# Side-chain swaps in an antibody Fv against a bacterial TUDOR domain protein

The target was a bacterial hypervirulence associated protein TUDOR domain-containing protein: MTDKFRPGDPVEWNSHGGIAKGKVKKKLTSRTRIKGHQVAASPDNPEYLVETASGAQAAHKPSALRKAGQEDKA

The starting Fv, numbered sequentially along each chain, was: VH: EVQLVQSGAEVKKPGASVKVSCKASGYTFTTPFYHWVRQAPGQGLEWIGYIFPRFGLITYARKFQGRVTMTADTSTSTVYMELSSLRSEDTAVYYCARGESTRGYAFDYWGQGTLVTVSS VL: DVQVTQSPSSLSASVGDRVTITCRSSQSNDDDFWENLISWYLHKPGKAPQLLIYENSNRASGVPDRFSGSGSGTDFTLTISSLQPEDFATYYCQQEWDDTYTFGQGTKVEIK

Structure prediction before any mutation:
Amino acid sequence: MTDKFRPGDPVEWNSHGGIAKGKVKKKLTSRTRIKGHQVAASPDNPEYLVETASGAQAAHKPSALRKAGQEDKA
Amino acid sequence: EVQLVQSGAEVKKPGASVKVSCKASGYTFTTPFYHWVRQAPGQGLEWIGYIFPRFGLITYARKFQGRVTMTADTSTSTVYMELSSLRSEDTAVYYCARGESTRGYAFDYWGQGTLVTVSS
Amino acid sequence: DVQVTQSPSSLSASVGDRVTITCRSSQSNDDDFWENLISWYLHKPGKAPQLLIYENSNRASGVPDRFSGSGSGTDFTLTISSLQPEDFATYYCQQEWDDTYTFGQGTKVEIK
């Protein structure tokens, strides 16, 4: 399987009882902190830094993100 | 029948602002990214930034931050780029272009270009 | 900040020649991204640029098969297998990295 996301991809994810929207900023392959939360990323278990239009950031596993446009054809 | 049609040529004085429009037709307006690219006389292509209207995502090239504003009007299927504090070196042809996932976000359709001339 | 450097800056060739243009990305093949992805564009004075190749090697719709793209890592190539009179233009490679887009400086192809 090739990498699922790249920087700048528009994505959605579940957040705070709704759907958050933003873009992929960076692939995380090592332990780091985002907004005070530990992110236990590794080369084998990467996470993605995402950012909303307002600049809010979070880290998510690939399985938690959906590319925009996969639901556009409704 | 995908089309991007830009507003007409502009002549501006240094210190003024210019706002260029790019009207989309022939597809769902909100599915692609919209990019602005310019080419000054004798120079190569220079990327200015993008807007993704569906999510309100905007990114500007570092060189243009603080002077450029990109907006979109979904009701008219139009994107805009405004460049302020114009200088003579901003004289260029300005293009809008779109990119969507089916072409790896490469710029598959372009507007016809808008000449902006900045002269005293 | 990613830089994309094309070579050569210009060339002259005859109709029927094989032409090769190279593009080098300053972005090393790091763990942050799977691979660098390059697009190629053709630009004639007074006309809008035209997409030729996306994602390194895919021809855009309507682009003749004499145009091909190849390469990986930091080094990429656009090849025109048999140059035609209408191929007189300036060619640009482009890379997206870190949510920004960078064009190479361009390669002007002149037909002798």

All structures and outcomes here were computed rather than measured, so read every effect on binding as a prediction.

## Heavy CDR2 and light CDR1

The first mutant combined heavy Leu57 to Asp with light Asp32 to Gln and was computed to be strongly unfavorable. Heavy Leu57 had rested against target Pro10, Gly22, Lys23 and Ala53, while light Asp32 had only grazed target Lys26 and Lys27. The mutant could not be placed reliably on the target. Burying a charge at the leucine's site was a plausible cause, although the swaps were not separated. The starting Fv remained the template, the design on which further swaps were made.

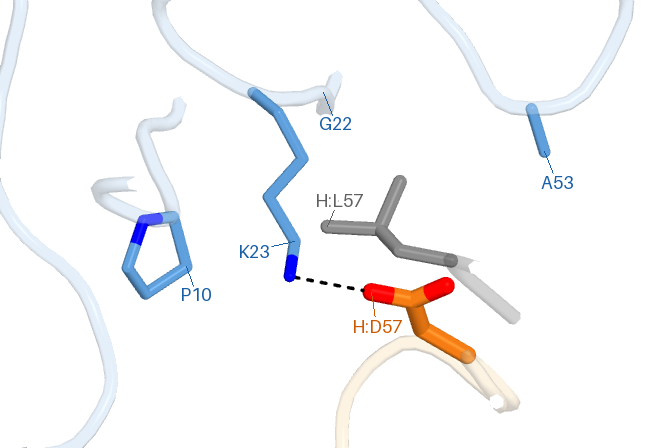
Heavy Leu57 to Asp, with the old side chain in gray, the new one in orange, and target Pro10, Gly22, Lys23 and Ala53 in blue. Only one of the repeated predictions is pictured each time, with dashes for its possible hydrogen bonds; only those that persist from model to model count as bonds in the text.

With light Phe33 to Asp and light Glu35 to Gln, the modelled interface improved greatly. The phenylalanine had hardly reached target Asp3, whereas the aspartate lay against target Lys4, formed a salt bridge with target Lys27 and hydrogen-bonded to target Tyr48. Light Gln35 made a backbone hydrogen bond with target Arg6, where the glutamate had lacked a stable partner. A carboxylate seemed well suited to this basic patch, but either swap could have contributed. Both entered the template.

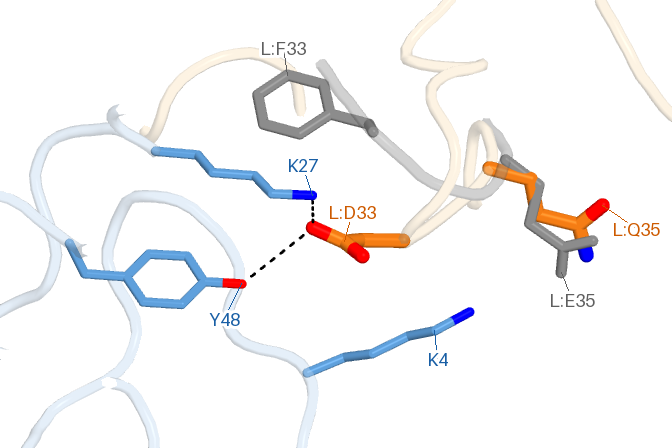
Light Phe33 to Asp and Glu35 to Gln with target Lys4, Lys27 and Tyr48, the old binder overlaid on the new pose.

Pairing light Asn29 to Asp with light Asp33 to Tyr was expected to hurt. Light position 29 made no lasting contact in either form, and the tyrosine kept none of the aspartate's interactions. The binder also shifted: light Gln35 and Leu37 left target Arg6, although heavy Tyr50 and Tyr105 gained hydrogen bonds. Losing the charge pair with target Lys27 probably mattered, since neither aromatic residue at light position 33 had engaged that patch.

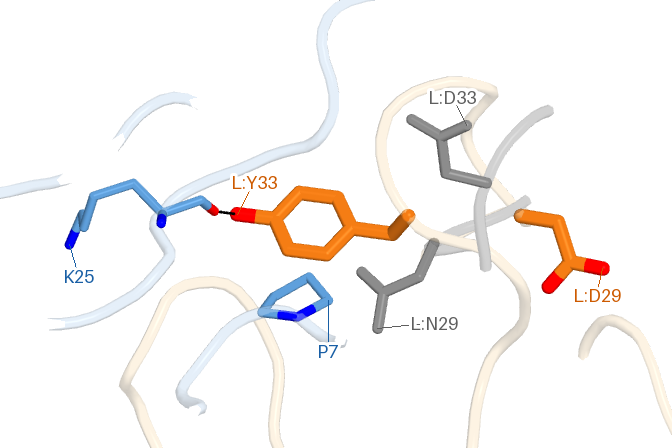
Light Asp33 to Tyr and Asn29 to Asp with target Pro7 and Lys25, the old binder overlaid on the new pose.

## Heavy CDR3 and the surrounding loops

A mutant carrying heavy Tyr50 to Ser in CDR2 and heavy Tyr105 to Phe in CDR3 was inferior to the template by the score. The serine gave up glancing contacts with target Gly8 and Lys23, and the CDR3 ring moved from skimming target Asp9 and Pro10 to leaning on target Arg6. In the shifted pose, heavy Arg103 gained a salt bridge to target Asp9, but heavy Leu57 and Thr59 both released target Lys23, which may have outweighed the gains.

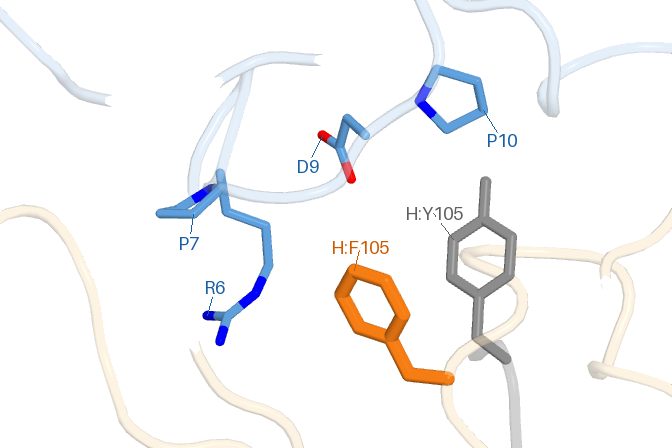
Heavy Tyr105 to Phe with target Arg6, Pro7, Asp9 and Pro10.

Heavy Ser101 to Leu, made alone, was computed to be favorable. The serine had merely brushed target Gln70, while the leucine reached target Pro10, Ala68 and Gly69. Heavy Tyr105 also gained a hydrogen bond to target Asp9. A larger aliphatic side chain presumably covered this small nonpolar surface better, and the swap was carried forward.

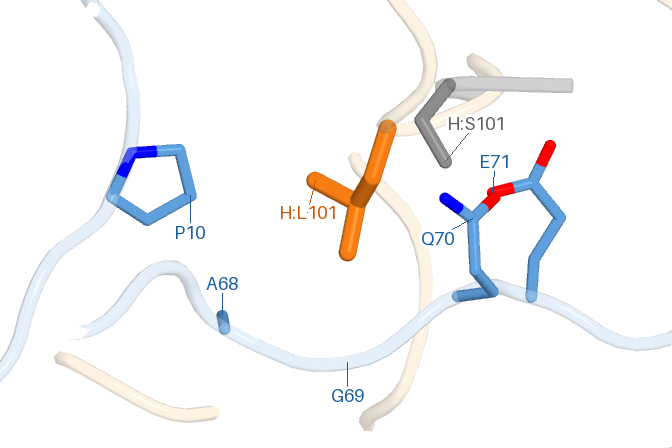
Heavy Ser101 to Leu with target Pro10 and Ala68 through Glu71.

When heavy Leu101 to Gln was combined with heavy Thr102 to Asn, the modelled interface deteriorated sharply. The glutamine traded the leucine's packing for a hydrogen bond to target Asp9, and the asparagine lost the threonine's faint contact with target Gln70. Heavy Leu57 also left target Pro10, and light Glu96 lost its salt bridge to target Arg6. The new contacts apparently could not repay these losses, though neither swap was tested alone.

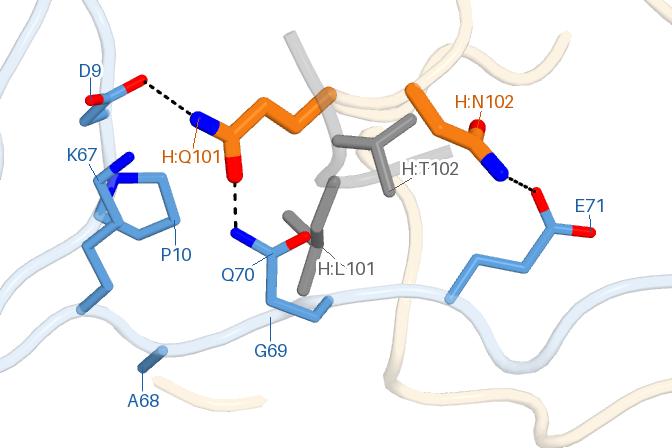
Heavy Leu101 to Gln and Thr102 to Asn with target Asp9, Pro10 and Lys67 through Glu71.

In light CDR1, Leu37 to Phe was expected to hurt. Both side chains sat against target Arg6, but with the ring present, light Gln35 lost its backbone hydrogen bond to that arginine. Heavy Leu101 also slipped from target Pro10 toward Gln70. The extra bulk may have disturbed the fit around target Arg6, and the template kept its leucine.

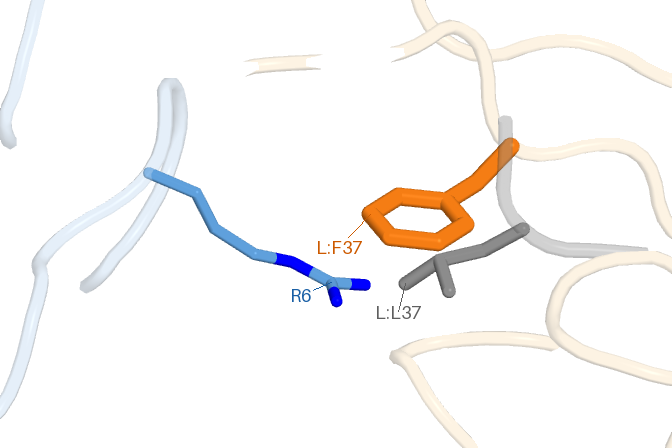
Light Leu37 to Phe with target Arg6.

Heavy Thr102 to Ser together with heavy Arg103 to Ile left the modelled interface about level with the template. Removing the arginine took a positive charge away from target Lys67, but neither new residue held a contact, and heavy Leu101 came off target Pro10. Any relief from repulsion was perhaps small or offset. The pair was not kept.

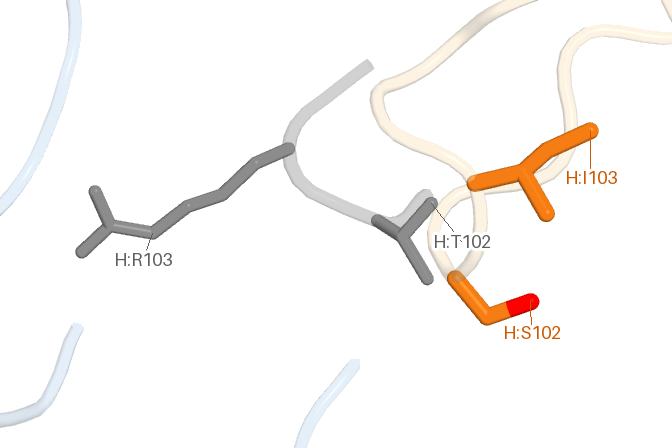
Heavy Arg103 to Ile and Thr102 to Ser, the old binder overlaid on the new pose, with no target residue near enough to draw.

Combining heavy Glu100 to Ser with heavy Thr102 to Ser gave a mutant that was superior by the score. The glutamate had lacked a steady partner, whereas heavy Ser100 hydrogen-bonded to target Glu71, and heavy Ser102 settled against target Gln70. Heavy Arg54 gained a hydrogen bond to the backbone of target Gly69, although heavy Leu101 left target Pro10. A neutral hydroxyl plausibly suited this acidic stretch better than another carboxylate, but the credit belonged to the pair. Both serines joined the template.

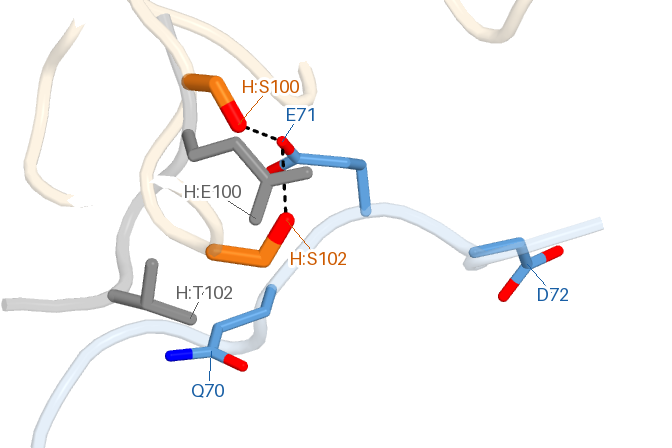
Heavy Glu100 to Ser and Thr102 to Ser with target Gln70, Glu71 and Asp72.

Heavy Ser102 to Lys, with light Asp98 to Asn in light CDR3, was computed to be roughly neutral. In place of the serine's contact with target Gln70, the lysine hydrogen-bonded to the backbone of target Gly69 and Asp72. Heavy Arg54 exchanged its own bond to target Gly69 for a salt bridge with target Asp72, so the gains and losses may have cancelled. Light position 98 stayed at the fringe of target Pro7 and Lys25, and the template was unchanged.

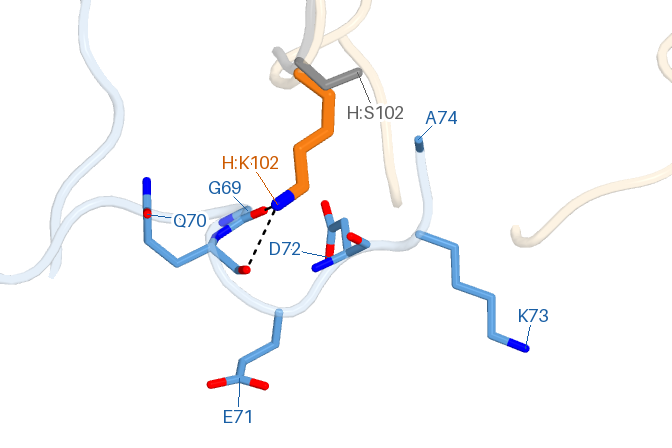
Heavy Ser102 to Lys with target Gly69 through Ala74.

## Around target Pro10 and the flanking lysines

Heavy Phe55 to Tyr, in CDR2, was expected neither to help nor to hurt. Both rings covered target Pro10, Val11, Glu12, Lys21 and Ala68, and the tyrosine added a hydrogen bond to target Glu12. That bond may only have replaced bonds to water. The phenylalanine stayed.

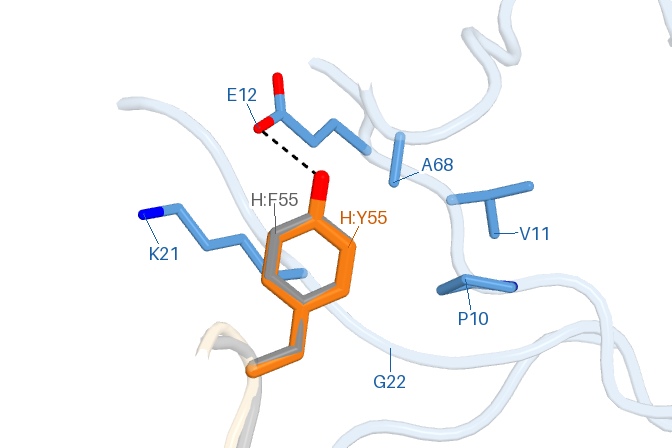
Heavy Phe55 to Tyr with target Pro10, Val11, Glu12, Lys21 and Ala68.

On its own, heavy Leu57 to Lys was far inferior by the score. The leucine had lain across target Pro10, Gly22 and Lys23, and with lysine no dependable binding arrangement emerged. Repulsion from target Lys23 was possible, but the earlier aspartate mutant had fared similarly, so a need for nonpolar packing fitted both results better.

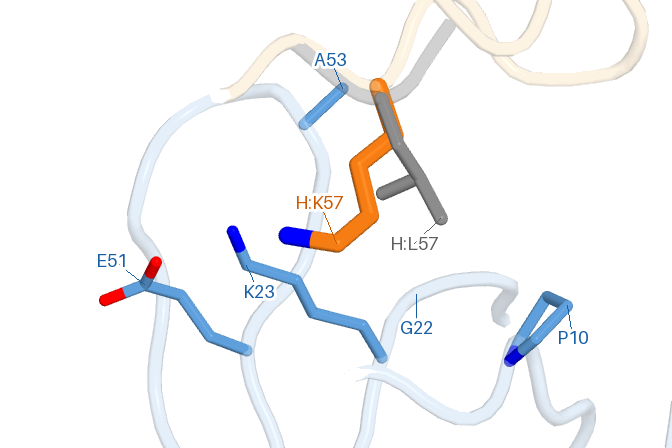
Heavy Leu57 to Lys, overlaid on the template's pose, with target Pro10, Gly22, Lys23, Glu51 and Ala53.

The modelled interface held about steady with heavy Phe52 to Tyr. Either ring at this CDR2 position pressed against target Pro10, and heavy Leu101 regained contact with that proline. The hydroxyl found no partner on the target and seemed merely tolerated, so the template stayed as it was.

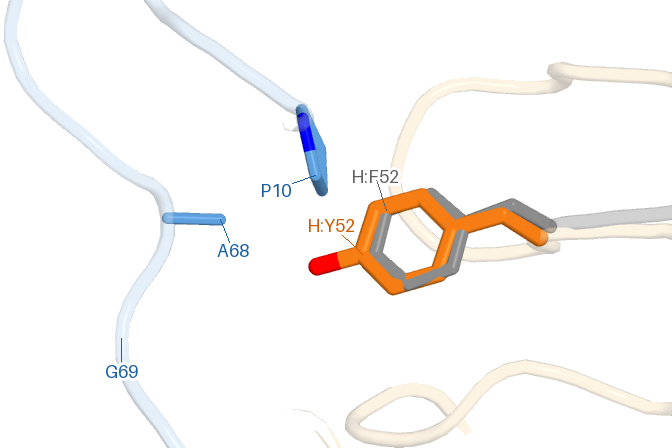
Heavy Phe52 to Tyr with target Pro10, Ala68 and Gly69.

Heavy Leu101 to Val roughly tied with the template by the score. By now the leucine's main contact was a backbone hydrogen bond with target Glu71; the valine made one with target Asp72 and touched target Gly69. Heavy Arg54 moved from target Gly69 to a salt bridge with target Glu12. The loop appeared to accommodate either aliphatic residue, and leucine was retained.

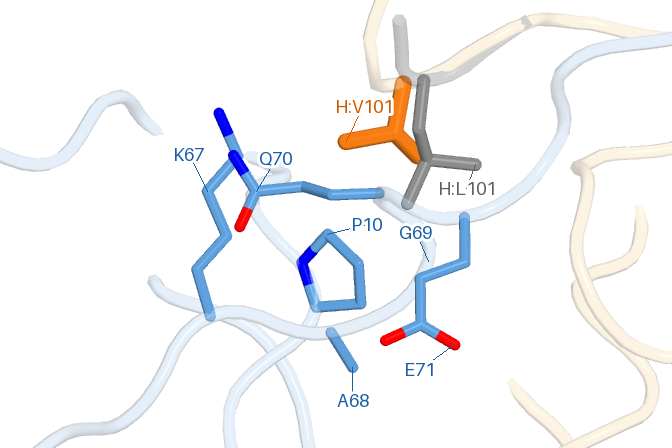
Heavy Leu101 to Val with target Pro10 and Lys67 through Glu71.

Heavy Leu57 to His plus light Asp33 to Glu was computed to be highly unfavorable. The histidine kept target Gly22 and Lys23 and reached target Thr52 and Ala53, but left target Pro10. The glutamate preserved the charge yet lost both the contact with target Lys4 and the salt bridge to target Lys27, suggesting that length mattered too. Either loss could have driven the result.

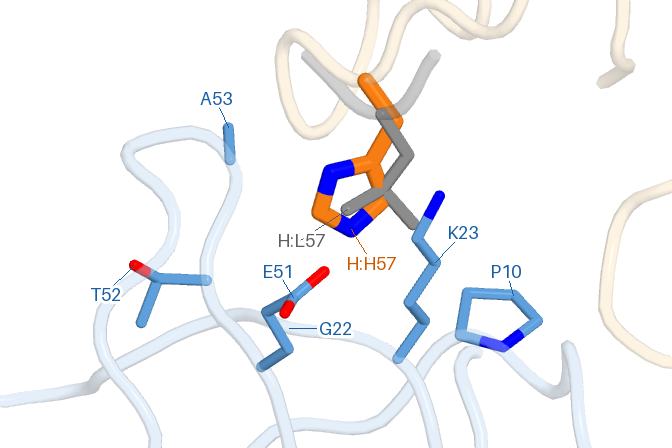
Heavy Leu57 to His with target Pro10, Gly22, Lys23 and Glu51 through Ala53.

With heavy Arg54 to Ile and heavy Phe55 to His, the modelled interface deteriorated severely. The arginine had bonded to the backbone of target Gly69, and the phenylalanine had spanned the surface around target Pro10. The mutant's placement was too uncertain to assign new contacts. Isoleucine lacked a side-chain hydrogen-bond donor and histidine offered a smaller, more polar ring, so both were plausible causes. Neither was kept.

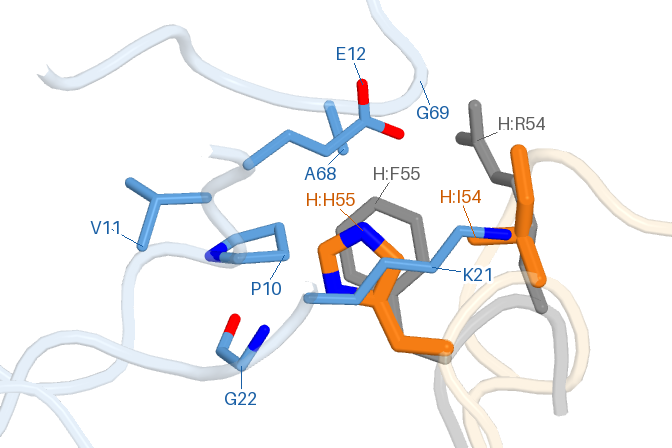
Heavy Arg54 to Ile and Phe55 to His with target Pro10, Val11, Glu12, Lys21, Ala68 and Gly69.

## The whole interface

The best design overall carried light Phe33 to Asp and Glu35 to Gln, plus heavy Glu100 to Ser, Ser101 to Leu and Thr102 to Ser. It was far superior to the start by the score, and its interface was predicted with confidence.

Its sequence was: VH: EVQLVQSGAEVKKPGASVKVSCKASGYTFTTPFYHWVRQAPGQGLEWIGYIFPRFGLITYARKFQGRVTMTADTSTSTVYMELSSLRSEDTAVYYCARGSLSRGYAFDYWGQGTLVTVSS VL: DVQVTQSPSSLSASVGDRVTITCRSSQSNDDDDWQNLISWYLHKPGKAPQLLIYENSNRASGVPDRFSGSGSGTDFTLTISSLQPEDFATYYCQQEWDDTYTFGQGTKVEIK

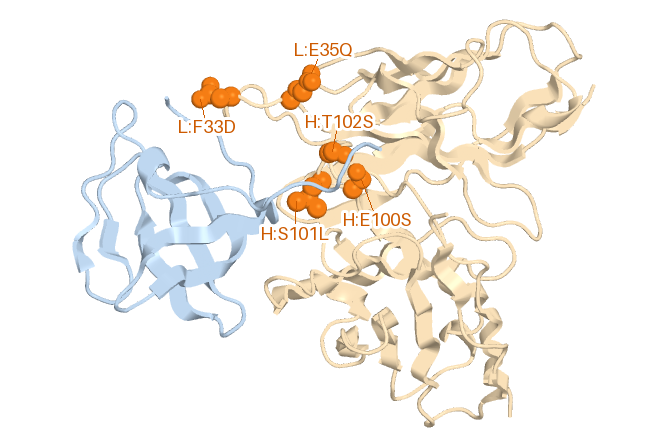
The final complex, with the target in pale blue, the binder in pale orange and the side chains that differ from the start as orange spheres.

The predictions favored a nonpolar cover over target Pro10, built from heavy Phe33, Phe52, Phe55, Leu57 and Tyr105. Tyrosine served about equally well at heavy 52 or 55. Beside the target's Gly69 to Glu71 loop, they favored an aliphatic residue at heavy 101 flanked by serines, with heavy Arg54 available for hydrogen bonding.

On the basic side of the target, the preferred design placed light Asp33 at target Lys27, light Glu96 at target Arg6 and light Asp99 at target Lys23. Light Trp34, Gln35 and Leu37 also gathered around target Arg6.

The predictions argued most directly against lysine at heavy 57 and phenylalanine at light 37. Paired swaps also cautioned against aspartate or histidine at heavy 57, an aromatic or a longer acid at light 33, and glutamine at heavy 101. Replacing heavy Arg54 and Phe55 together, or heavy Tyr50 and Tyr105 together, was likewise disfavored.